The surface of Pseudomonadota glutathione S-transferase that this nanobody covers combines a helical face, where charged and hydrophobic side chains mix, with several neighboring loops. Every structure and binding outcome described here comes from computation, and none from experiment.

Target sequence: MIDIWGRPTSICTQRVLWACTELDLEYNLTLASATMGDQGHISRGHAPYGIVDTAAYQVMNPNSTVPMIKDGSYTLWESNAIVAYLAMEYGAKTLYQNDSRVFSRSIQWMAWTNEHLEPSLHTLVMELVRLAEELRSLEAVEPARAEIARWLEVLDRHLINQPYVCGDTFTLGDITTGASVYRAHLFDACPPGLSNITKWQGKLSKRNGFLRHVAPREFHLG

Starting nanobody: QVQLQESGGGLVQAGGSLRLSCAASERVFRYSEFGWYRQAPGKEREFVATITLQGSIEYADSVKGRFTISRDNAKNTVYLQMNSLKPEDTAVYYCAAELWLPFSRRLYWGQGTQVTVSS

Here is the predicted structure of the unmutated complex.
Amino acid sequence: MIDIWGRPTSICTQRVLWACTELDLEYNLTLASATMGDQGHISRGHAPYGIVDTAAYQVMNPNSTVPMIKDGSYTLWESNAIVAYLAMEYGAKTLYQNDSRVFSRSIQWMAWTNEHLEPSLHTLVMELVRLAEELRSLEAVEPARAEIARWLEVLDRHLINQPYVCGDTFTLGDITTGASVYRAHLFDACPPGLSNITKWQGKLSKRNGFLRHVAPREFHLG
Amino acid sequence: QVQLQESGGGLVQAGGSLRLSCAASERVFRYSEFGWYRQAPGKEREFVATITLQGSIEYADSVKGRFTISRDNAKNTVYLQMNSLKPEDTAVYYCAAELWLPFSRRLYWGQGTQVTVSS
């Protein structure tokens, strides 16, 4: 039983939930986020979902972030580190073919995603979803889309001769990268003609973990 | 580095009004939830008012009907309009901004501005 603290609409929580589903792991999800709805954070007297700022939570995760897991007595935070841990502990054959070079290539793409896609995706979720309409700025949106598109062209070229980010088989690298590219698509940040990304996303969209956690029928970004 | 700059405090007679300002950089202003807090001598800091990214507003019971939080997007500034001031409103008032980052949040506090209400 993996204990998970997170929010189903969080991209980082989705990475962990998808990994658990790929590995057929049982888990318990405790809703945790200082951002749920209008309740907010410690600055408002620890309203509901403010658990991440409690002393008890901060003993396990000093960053007051989600996701966090507990596996027995072992606690871990950072979604990509969690996915890597679950792959190593429970899914060597499933998620990296028991090959350290496949594992490290997966980590490379996971880091690439956080470095090059997520800052602009953050701008898009703020300007298109989270901010009140009167606060939004379309002038901030276009540069964020352009930055994402530039990096997606790199990924599209990489996928010319291979079906997945690390080669011929699905790996943990596809989890992180696949979820973020799907969000880029939802924000109209995927330029036309990225045929290799389209094929790759088509393969990912057939996986139960993707369907359940990344692209559920009732999708909510906030 | 100072991320929040409060102003507008001072000495005022009971029943009077003041408007506090909290200026922020464009980045902090756009992606933060804001709140006002106050600390009287010998007391713990207490919540006064907050405004969320969605525009929802909440007040402490002790100030409802007298205080109004608002934001001015052109000036990257959050205000606290304080009317019908009482001696018990005397405190250092702090602006707080909770900035949303891609994977975390960061809480900033201003330096504080003194409000003194004389009888």

Residues are numbered sequentially along each chain, without an antibody numbering scheme. Each design is compared with the template, meaning the best design so far.

The first design, L101S in CDR3, is predicted to weaken binding. The binder's Leu101 only grazes target His122, yet the serine variant cannot be placed on the target with confidence. So light a contact does not readily explain the loss.

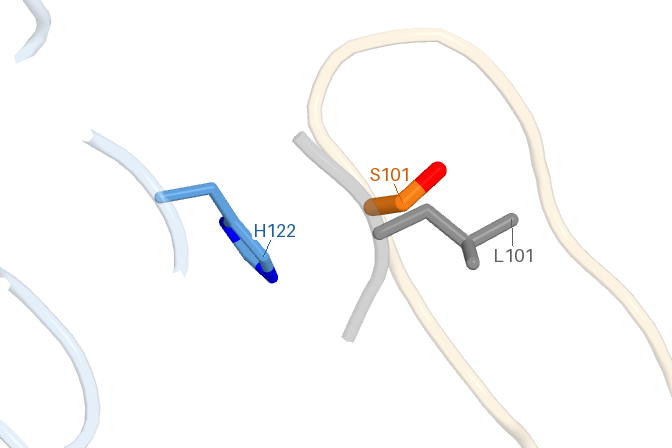
L101S beside target His122, with the old side chain gray, the new one orange and the target blue, as in all the close-ups. Throughout, dashed lines are the polar contacts of just the one model drawn; the description keeps to bonds found in a majority of the models.

Q54W, in CDR2, is computed to be unfavorable. The binder's Gln54 lightly touches target Asp38 and the stretch from Val129 to Ala132. Tryptophan may be too bulky here, though the variant's placement is too uncertain to tell.

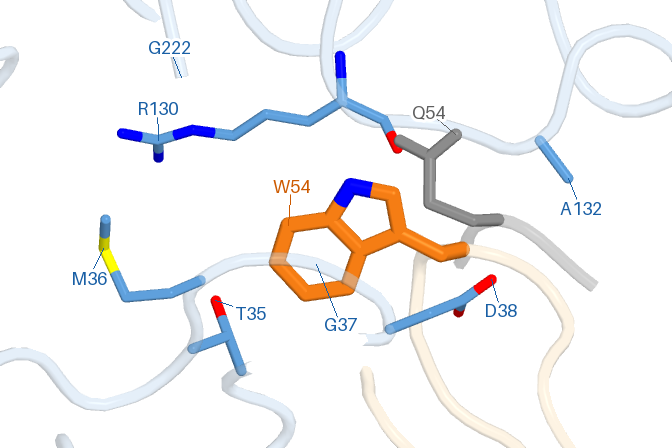
Q54W with target Thr35 to Asp38, Arg130 and Ala132.

With Y31W in CDR1, computed binding goes down. The binder's Tyr31 rests against target Met126, Glu127 and Leu131 and hydrogen-bonds to Glu127. No reliable pose emerges with tryptophan, whose larger ring probably cannot reproduce that geometry.

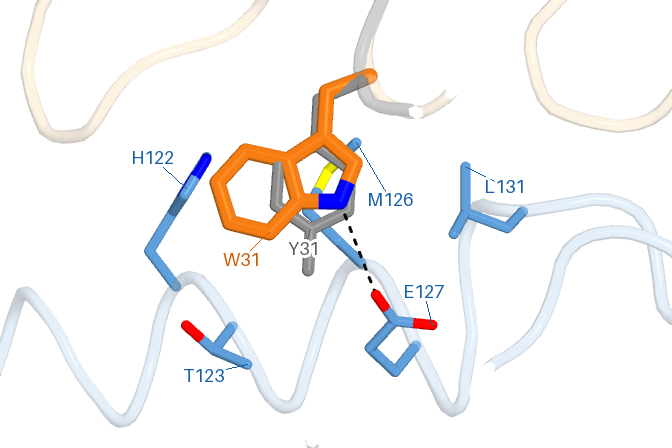
Y31W among target His122, Met126, Glu127 and Leu131.

Y31F, at the same position, is predicted to be strongly deleterious. Phenylalanine keeps the ring and lacks only the hydroxyl, which suggests that the hydrogen bond to target Glu127 matters. The model is too uncertain to show which contacts survive.

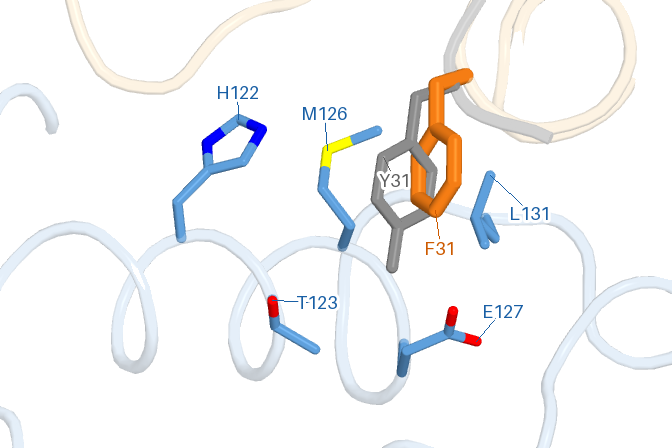
Y31F with target Met126, Glu127 and Leu131.

The CDR3 substitution F103L is computed to be unfavorable. The binder's Phe103 lies against target Cys12, Asn114 and Glu118. Leucine offers less surface, but without a trustworthy pose the cause remains open.

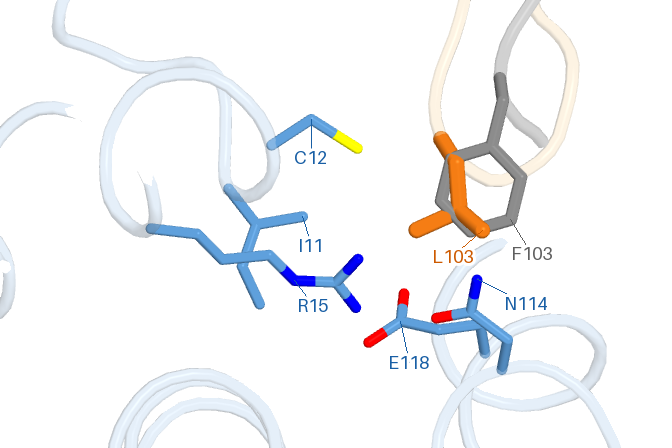
F103L near target Cys12, Asn114 and Glu118.

Y31D sends computed binding sharply down and leaves the binder's position unresolved. Aspartate removes the ring that covers target Met126 and Leu131, and its negative charge would likely repel target Glu127.

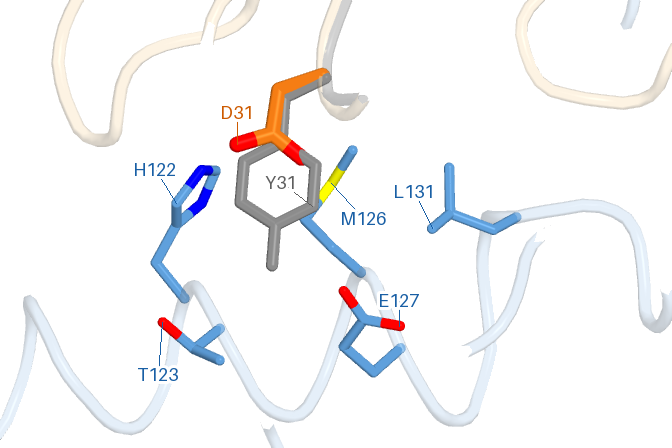
Y31D laid onto the template's pose, beside target Met126, Glu127 and Leu131.

E58Q, in CDR2, is predicted to be neutral. The binder's Glu58 has no consistent partner, whereas Gln58 hydrogen-bonds to target Asp38. Elsewhere, binder Glu98 settles against target Met36, and binder Glu33 loses its salt bridge to target Arg44. These changes may cancel, and the substitution is not kept.

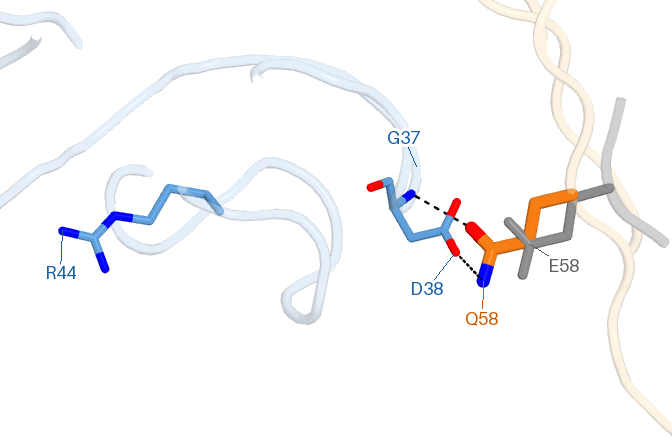
E58Q with target Gly37, Asp38 and Arg44.

In CDR1, R30Q is predicted to weaken binding greatly. The binder's Arg30 forms a salt bridge with target Glu127 and a hydrogen bond to the backbone of target Leu135. Glutamine is shorter and uncharged, so loss of the salt bridge is a plausible cause, although the variant has no dependable pose.

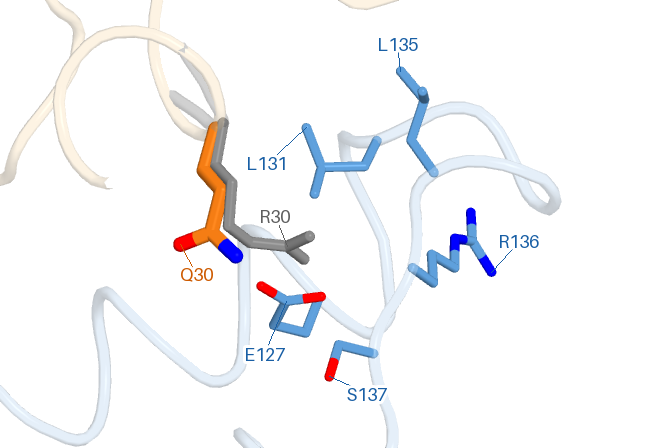
R30Q laid onto the template's pose, near target Glu127, Leu131 and Leu135.

Q54Y is predicted to be deleterious. The light contacts of binder Gln54 with target Asp38 and Val129 to Ala132 give way to an uncertain arrangement. Together with the tryptophan result, this suggests that a flexible polar side chain suits this CDR2 position better than a large ring.

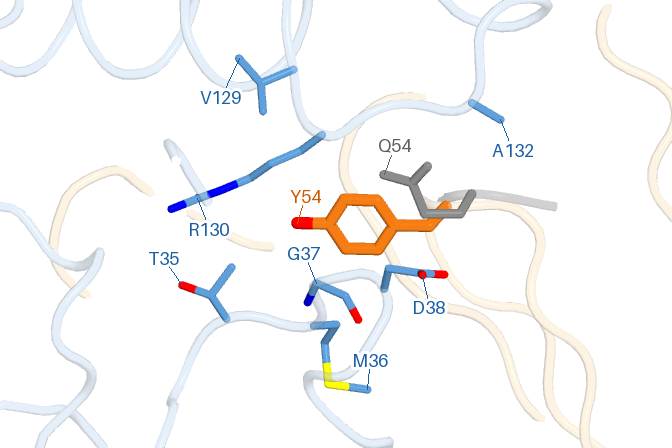
Q54Y with target Asp38, Val129, Arg130 and Ala132.

With E98L in CDR3, computed binding goes up. The binder's Glu98 has no stable target contact in the template, while Leu98 brushes target Ala34. Binder Tyr31 also comes to rest on target His122, and the salt bridge to target Arg44 passes from binder Glu33 to Glu58. The new direct contact is slight, so the benefit may come from removing a charge beside a largely nonpolar stretch of loop. This design becomes the template.

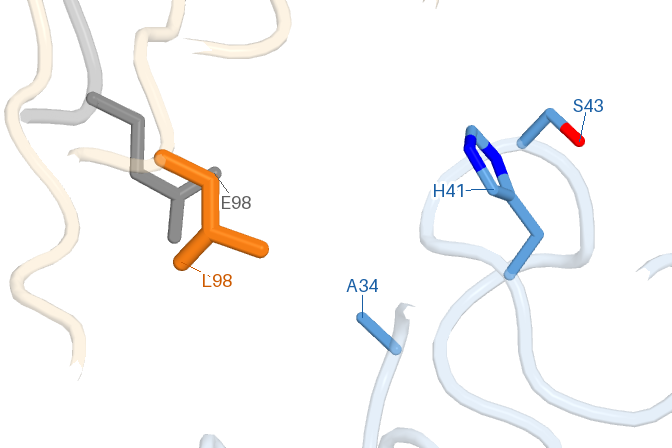
E98L near target Ala34, His41 and Ser43.

F103L, now made alongside E98L, is predicted to strengthen binding. Binder Leu103 lies against target Cys12, Asn114 and Glu118, as phenylalanine does. Binder Arg30 gains packing against target Leu131, and Leu101 gains a backbone hydrogen bond to target His122. Meanwhile, binder Leu53 loses its packing against target Met126, and Glu58 its salt bridge to target Arg44.

The smaller side chain may let CDR3 seat differently. Since the same substitution is computed to be unfavorable in the starting nanobody, its effect appears to depend on binder position 98. The template now carries E98L/F103L.

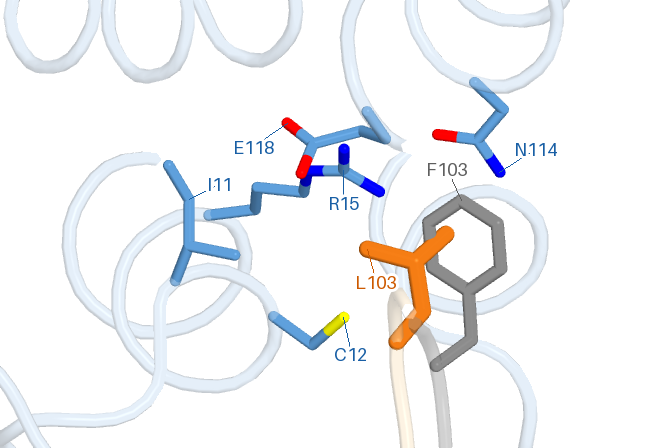
F103L with target Ile11, Cys12, Arg15, Asn114 and Glu118.

R105N, also in CDR3, leaves computed binding about the same. The binder's Arg105 hydrogen-bonds to target Ser33 and the Ala34 backbone and leans on Ala34, but it also sits near the positive charge of target Arg7. Asn105 only skims target Ala34, Thr35 and Thr65. Relief from repulsion may offset the lost bonds, and the template keeps arginine.

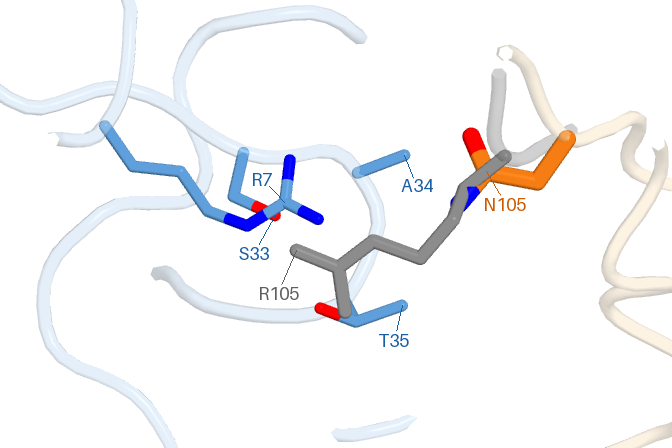
R105N beside target Arg7, Ser33, Ala34 and Thr35.

The CDR1 substitution F34V is computed to be unfavorable. Both phenylalanine and valine make only glancing contact with target Met36, so the interface does not explain the result. The ring may instead support the nanobody's own structure.

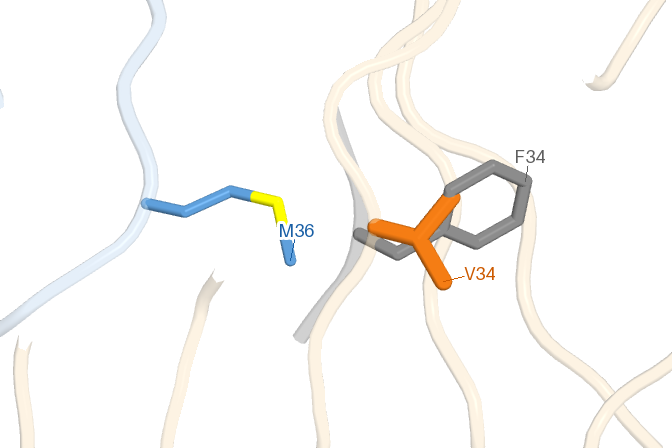
F34V next to target Met36.

W100Y, in CDR3, is predicted to be beneficial. Like tryptophan, binder Tyr100 lies against target Met126 and Arg130 and makes a backbone hydrogen bond to target His122. The differences arise elsewhere: binder Phe47 packs against target Asp38 and Leu53 regains target Met126, although binder Arg105 now approaches the like charge of target Arg130. A smaller ring perhaps lets neighboring residues settle closer. The substitution joins the template.

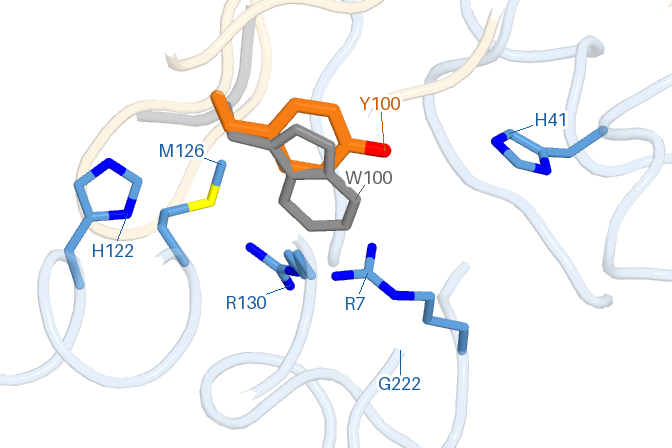
W100Y among target His122, Met126 and Arg130.

With E33L in CDR1, computed binding drops steeply. In this template, binder Glu33 only grazes target Met36, and the leucine variant cannot be positioned reliably. The earlier salt bridge to target Arg44 is already gone, so the contacts leave this large effect unexplained.

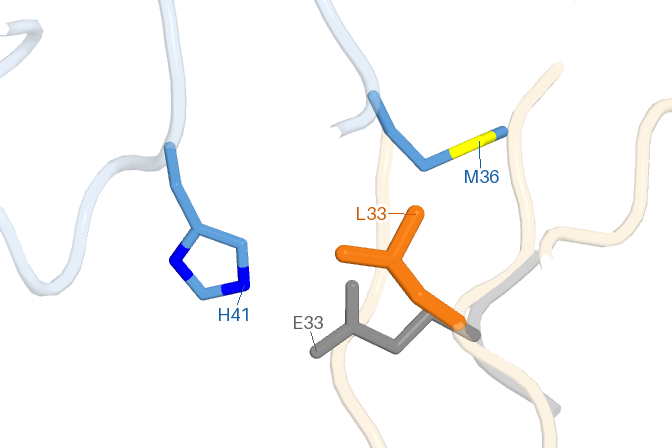
E33L laid onto the template's pose, near target Met36 and His41.

Y31F, repeated on the current template, is predicted to weaken binding. Binder Phe31 still covers target Met126 and Leu131, but loses tyrosine's hydrogen bond to Glu127 and its packing against His122. Binder Arg30 also loses its packing against target Leu131. This supports the inference that the hydroxyl helps hold CDR1 in place, and tyrosine stays.

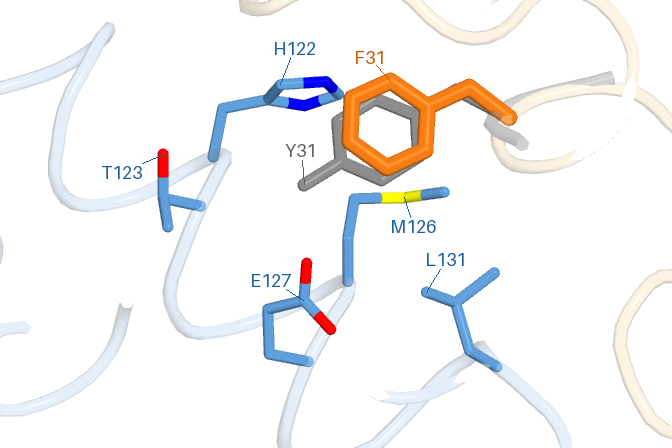
Y31F with target His122, Thr123, Met126, Glu127 and Leu131.

The best design overall carries E98L/W100Y/F103L. It is predicted to bind far better than the starting nanobody, and its interface is modelled with confidence.

Final sequence: QVQLQESGGGLVQAGGSLRLSCAASERVFRYSEFGWYRQAPGKEREFVATITLQGSIEYADSVKGRFTISRDNAKNTVYLQMNSLKPEDTAVYYCAALLYLPLSRRLYWGQGTQVTVSS

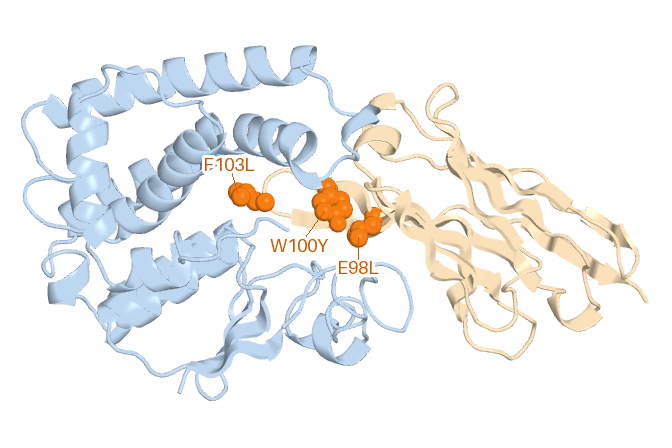
The whole final complex, with the target pale blue, the binder pale orange and the E98L/W100Y/F103L side chains as orange spheres.

The predictions favor a binder that covers target Met126 and Leu131 while giving target Glu127 polar partners. In CDR1, that means a long positive side chain at position 30 and both ring and hydroxyl at position 31. In CDR2, hydrophobic Leu53 covers the same patch and pairs its backbone with that of target Ala132, while Gln54 hydrogen-bonds to the backbone of target Val129 and Arg130 in the final model.

In CDR3, the predictions favor moderately sized, largely nonpolar side chains: Leu98 against target Ala34 to Met36, Tyr100 against target Met126 and Arg130, Leu101 and Pro102 beside target His122 and, once Leu98 is present, Leu103 against target Cys12, Asn114 and Glu118. Binder positions 58 and 105 each appear to tolerate a neutral amide. The binder changes to avoid, on these predictions, are removing the charge of Arg30, replacing Tyr31, putting a large ring at position 54, shrinking Phe34 or Leu101, and exchanging Glu33 for leucine.